Mutating a minibinder against a Bacillaceae transglycosylase

The target is a Bacillaceae transglycosylase, possibly just one domain of it. Its site combines strands rich in hydrophobic residues with neighbouring, more polar helices.

Target sequence: MMAKCDNCSQVTKIKFKEVRHQQGIKETYFNCEHCKTRYICFLTDERVREMQQKLRSFGGRHNGRMKLQQEINERMNLLKYNLINFGRADL

Starting 65-residue minibinder: NKIISLEEIIRLLQFLIDYVQIKGGGYTRRSVEEVVREHASDYSEEDKEEILEILFQLFLRDIEN

Structure prediction before any mutation:
Amino acid sequence: MMAKCDNCSQVTKIKFKEVRHQQGIKETYFNCEHCKTRYICFLTDERVREMQQKLRSFGGRHNGRMKLQQEINERMNLLKYNLINFGRADL
Amino acid sequence: NKIISLEEIIRLLQFLIDYVQIKGGGYTRRSVEEVVREHASDYSEEDKEEILEILFQLFLRDIEN
């Protein structure tokens, strides 16, 4: 899949990368091949990954499924917010 | 037809995260299809299918980590 970079306007291939931060936090992102601008997709930490594993163990009709998914999403959004706004996700 | 931008991919990804949070579904192919239909309607059917696969691959990788 080819897409246009918003920073340099060149067409680039999307290749997802992962980098580790402190406190077991993992960031998934991609770069523009040309200008190297980083586009942050999402972040997880050990708590998010534990909740994701628990969610995978649920049947499709488990009563706690929706709440667990909401907790996962809220924490992922918090990690991303902290990285974008404060330069570190482990706050 | 237009070429999707990298920021648009990020925006669609955020819509998907929010969609799942509100609806309580999962990161399923159906959820991704709904987001693409609602927020990427201007793309060709071929391009929409490519966008769908990109969005879906992100969560498949995440599940396997």

The binder meets this site through its N-terminal loop and helices 1 and 3. All structures and binding outcomes here are computed, and none is measured. Mutations are always in the binder, and each design is built on and compared with the current lead, initially the starting sequence.

1. With I9F in helix 1 and R61Y in helix 3, predicted affinity is essentially unchanged. The larger F9 keeps isoleucine's contacts with target I14 and F30 and also reaches F16. Position 61 only grazes the target either way. The site seems to accept a ring at 9 without rewarding it.

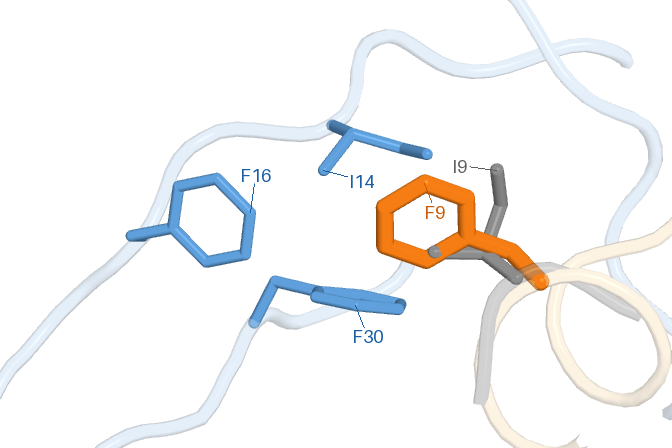
I9F beside target I14, F16 and F30, with the old side chain gray, the new one orange and target residues blue. Only one of the repeated predictions is pictured each time, with dashes for its possible hydrogen bonds; some don't hold up in repeat predictions, and the text doesn't count them.

2. L6V and Q21R, both in helix 1, are expected to reduce affinity. Leucine nestles among target A3, C5, T12, I14, F30, C32 and Y39, whereas the shorter valine packs only against F30 and Y39. R21 keeps glutamine's contacts with target Q70 and N73, so an underfilled pocket at 6 is the likelier cause.

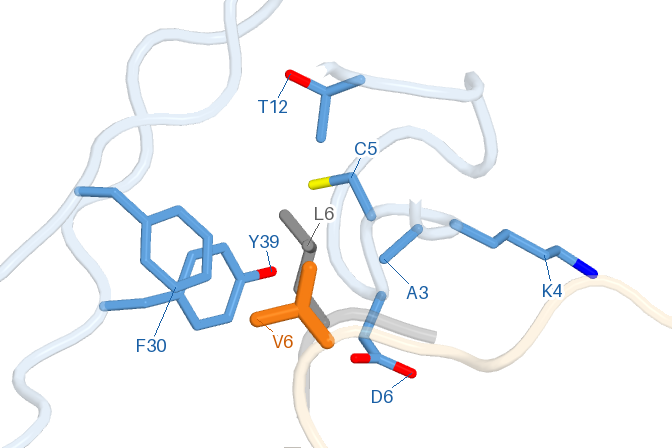
L6V with target A3, C5, T12, F30 and Y39.

3. The helix 3 mutations E50Y and R61E leave predicted binding about level. Tyrosine preserves the packing against target M1 and adds a hydrogen bond to the M2 backbone. E61 loses arginine's faint touch on target F16. Even a charge reversal seems tolerable at so peripheral a position.

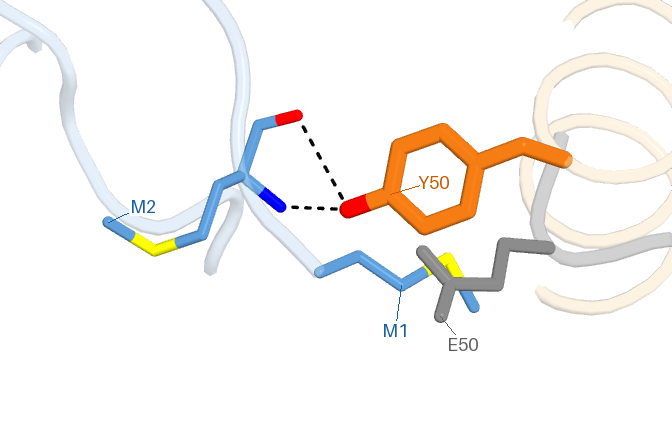
E50Y with target M1 and M2.

4. E7K and I10W, in helix 1, have little predicted effect. Lysine removes a like-charge pairing with target D6 but gives up packing on D6 and Y39. Tryptophan retains target F30 and Y39, exchanging the C41 contact for a hydrogen bond to the I40 backbone. Gains and losses may cancel.

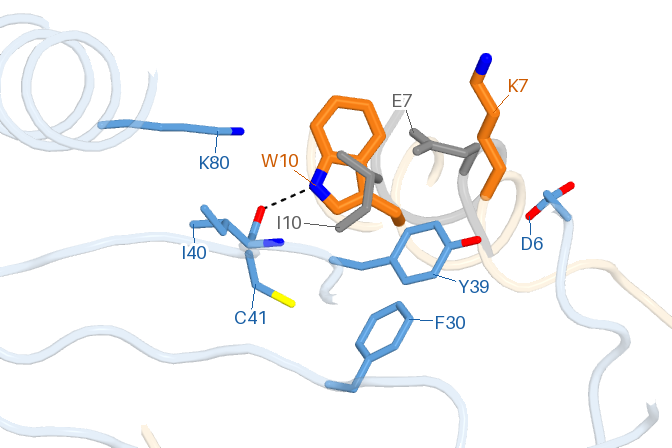
I10W and E7K with target D6, F30, Y39, I40 and C41.

5. A design with I54V and L58F in helix 3 ranks alongside the current lead. V54 adds target I14 to isoleucine's partners, M1 and F16, while F58 covers target F16 and F42 as leucine did. The pose shifts, perhaps accommodating the redistributed hydrophobic bulk.

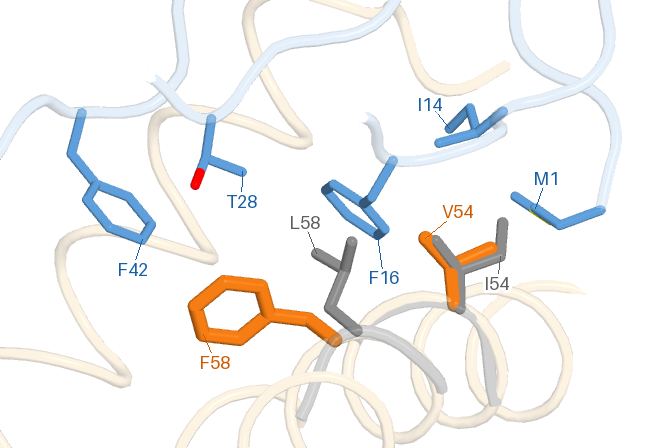
I54V and L58F near target M1, I14, F16 and F42, with the old binder laid onto the new pose.

6. Predicted affinity falls sharply with S5L in the N-terminal loop and L13R in helix 1. Serine had hydrogen-bonded to target D6, and leucine had packed against target C41. Losing that hydroxyl or crowding the strands with a long arginine could be responsible, but the complex cannot be modelled reliably, so the cause stays open.

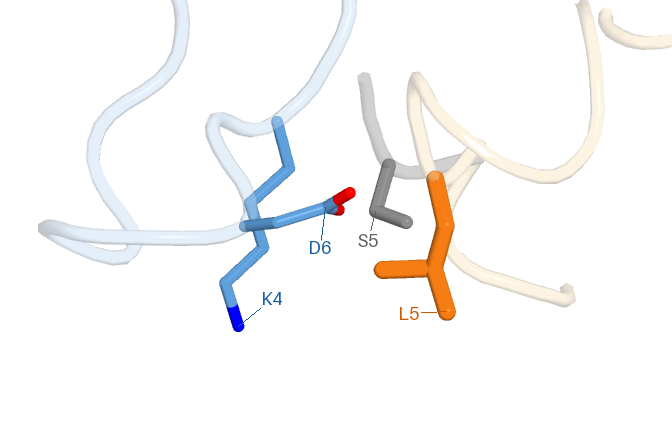
S5L with target K4 and D6.

7. G26D, in the loop after helix 1, and L58G, in helix 3, are neutral for predicted affinity. Position 26 loses a marginal contact with target Q69. Glycine gives up nearly all of leucine's packing on target F16 and F42, while binder I54 picks up target I14. The side chain at 58 appears dispensable.

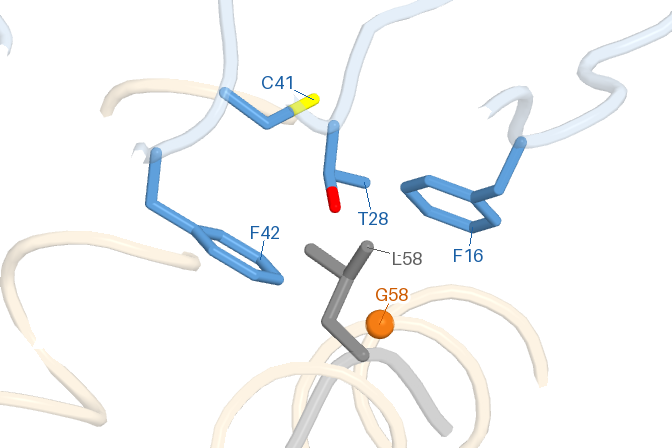
L58G with target F16, T28, C41 and F42.

8. With I10V in helix 1 and N65Q at the C-terminus, the ranking hardly moves. The smaller valine still meets target F30 and C41 but no longer reaches Y39. Neither amide at 65 makes a lasting contact. Position 10 seems to accept hydrophobic residues of quite different sizes.

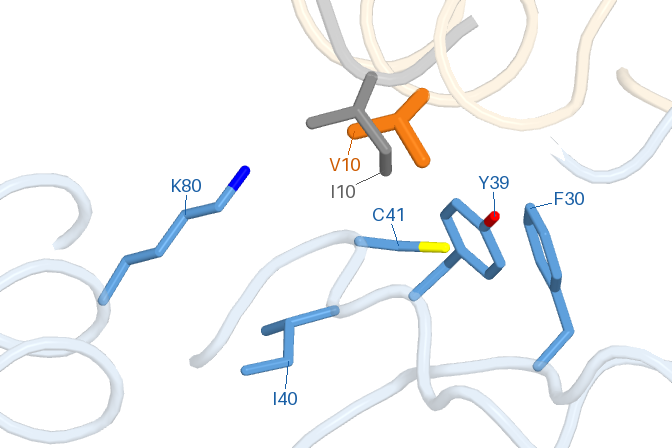
I10V with target F30, Y39 and C41.

9. Combining E7W and L13E in helix 1 is predicted neither to boost nor to diminish binding. W7 keeps the backbone hydrogen bond to target D6 and removes the like-charge pairing, but loses target Y39. E13 only brushes target C41, where leucine packed. Charge alone at 13 therefore seems a poor explanation for design 6.

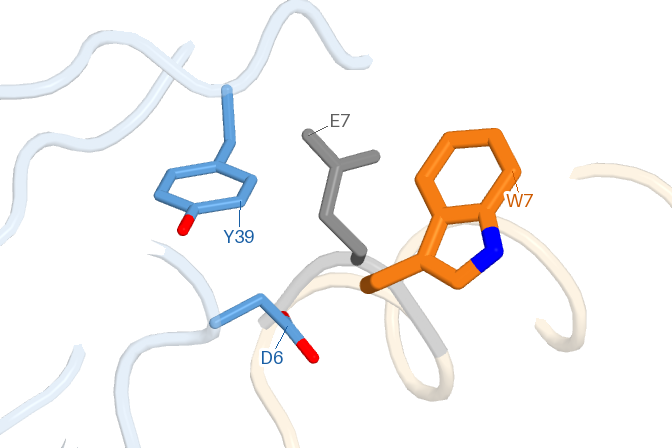
E7W with target D6 and Y39.

10. Expected affinity holds steady with L6M in helix 1 and L58I in helix 3. Methionine loses target T12 and I14 but keeps most of leucine's pocket, including A3, C5, F30 and Y39. I58 retains target F16 and F42. A long, flexible side chain apparently fills the space at 6 better than valine.

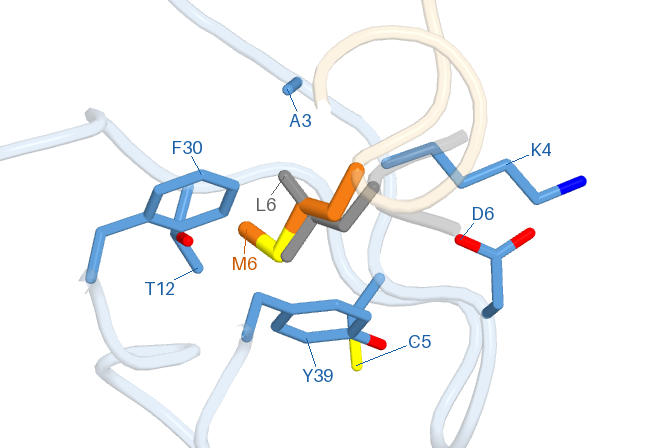
L6M with target A3, K4, C5, F30 and Y39.

11. For L58G and D62H, both in helix 3, the predicted effect is positive. G58 again gives up most packing on target F16 and F42. Aspartate barely reached target Q52 and R56, whereas histidine packs against F42 and M76 and hydrogen-bonds to Q52, a good use of a polar ring. Since L58G brought no gain in design 7, H62 is the likelier contributor, although it may need the room glycine leaves. Both mutations are carried forward in the new lead.

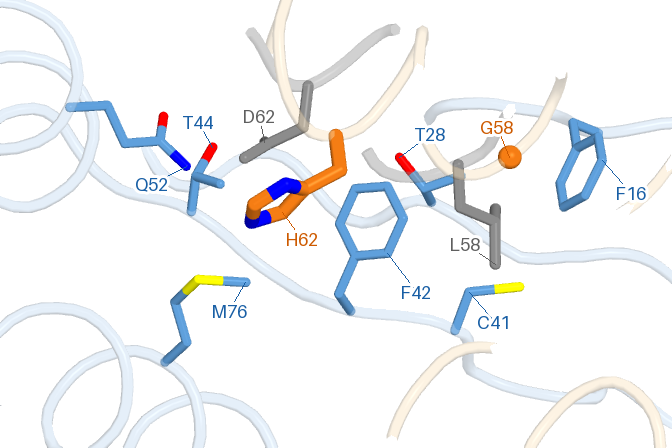
D62H and L58G with target F16, F42, Q52 and M76.

12. I3F in the N-terminal loop and R61K in helix 3 make no clear difference to predicted affinity. Phenylalanine trades isoleucine's contact with target A3 for M2 and V11. Lysine rests on target F16 as arginine does in the current lead, probably through its aliphatic stem.

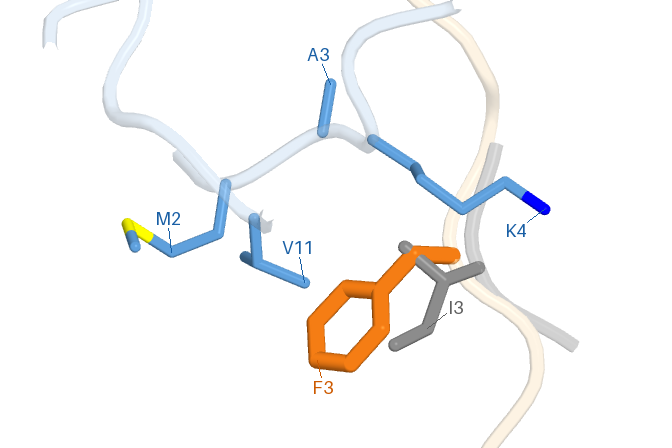
I3F with target M2, A3 and V11.

13. The helix 1 pair I9V and I22G ranks level with the current lead. Valine maintains the packing on target I14 and F30, although binder I10 loses target C41. Position 22 only skims target Q69 before and after, so its side chain probably contributes little.

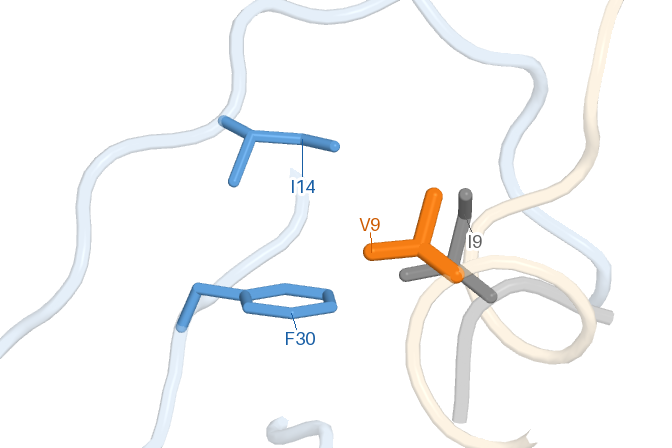
I9V with target I14 and F30.

14. I54F in helix 3 and N65F at the C-terminus are expected to enhance affinity. F54 keeps target M1, I14 and F16 and extends to K15 and F30, plausibly because a broad ring covers this mostly nonpolar surface more fully. F65 packs against target R49, replacing asparagine's hydrogen bonds to T28 and R49. Neither mutation is tested alone, and both enter the current lead.

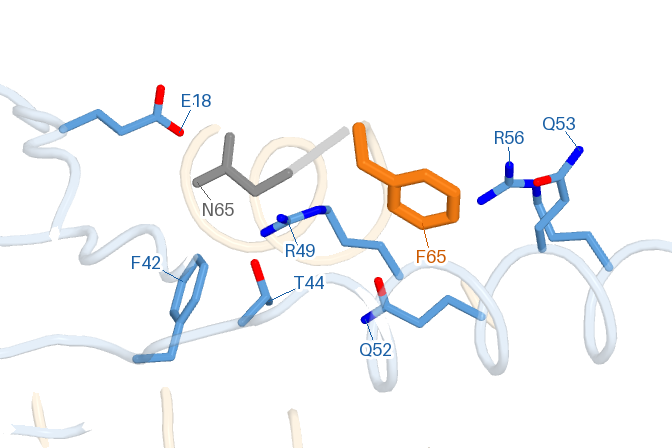
N65F with target E18, F42, T44, R49 and Q52.

15. Predicted affinity stays much the same with R61M in helix 3 and F65Q at the C-terminus. Methionine keeps target F16 and adds T28. Glutamine still packs on target R49 and also hydrogen-bonds to E18 and T28. A ring at 65 thus looks optional, hinting that F54 mattered more in design 14.

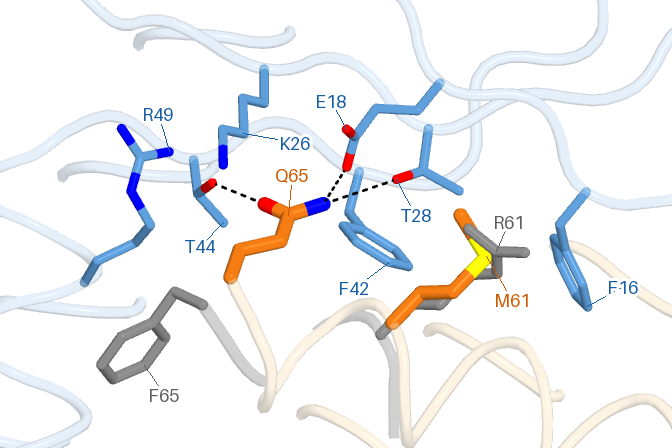
F65Q and R61M with target F16, E18, T28 and R49.

16. Together, L13Y and I17P in helix 1 are predicted to diminish binding greatly. Tyrosine keeps target F16 but exchanges C41 for F42, while proline leaves F42 for N73. Binder H62 also loses its hydrogen bond to target Q52. Proline lacks the backbone NH a helix needs and may distort it, though tyrosine's bulk could share the blame.

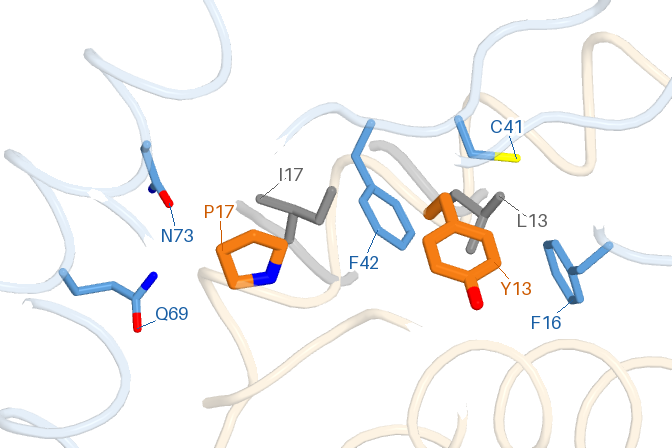
L13Y and I17P with target F16, C41, F42 and N73.

The best design overall is design 14, carrying I54F, L58G, D62H and N65F. It ranks far higher than the starting sequence, and its modelled interface is confident.

Final sequence: NKIISLEEIIRLLQFLIDYVQIKGGGYTRRSVEEVVREHASDYSEEDKEEILEFLFQGFLRHIEF

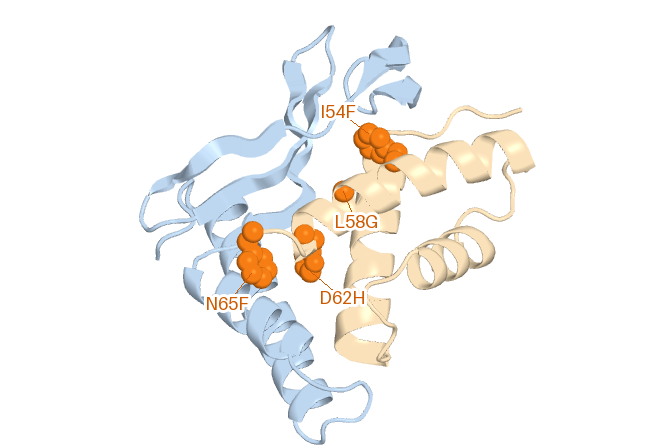
The final complex, with the target pale blue, the binder pale orange and side chains that differ from the start as orange spheres.

The predictions favor a binder that covers the target's strands with hydrophobic side chains: leucine or methionine at 6, nonpolar residues of varied size at 9 and 10, and phenylalanine at 54. They also favor histidine at 62, alongside glycine at 58, to pack against target F42 and M76 and hydrogen-bond to Q52. Backbone hydrogen bonds from binder I4 and L6 to target K4, and the bond from S5 to target D6, persist in the final design. Positions 7, 61 and 65 accept varied chemistry.

The changes to avoid all come from paired mutations, so each remains a suspect: shortening position 6 to valine, replacing S5 with leucine, putting bulky arginine or tyrosine at 13, and introducing proline at 17.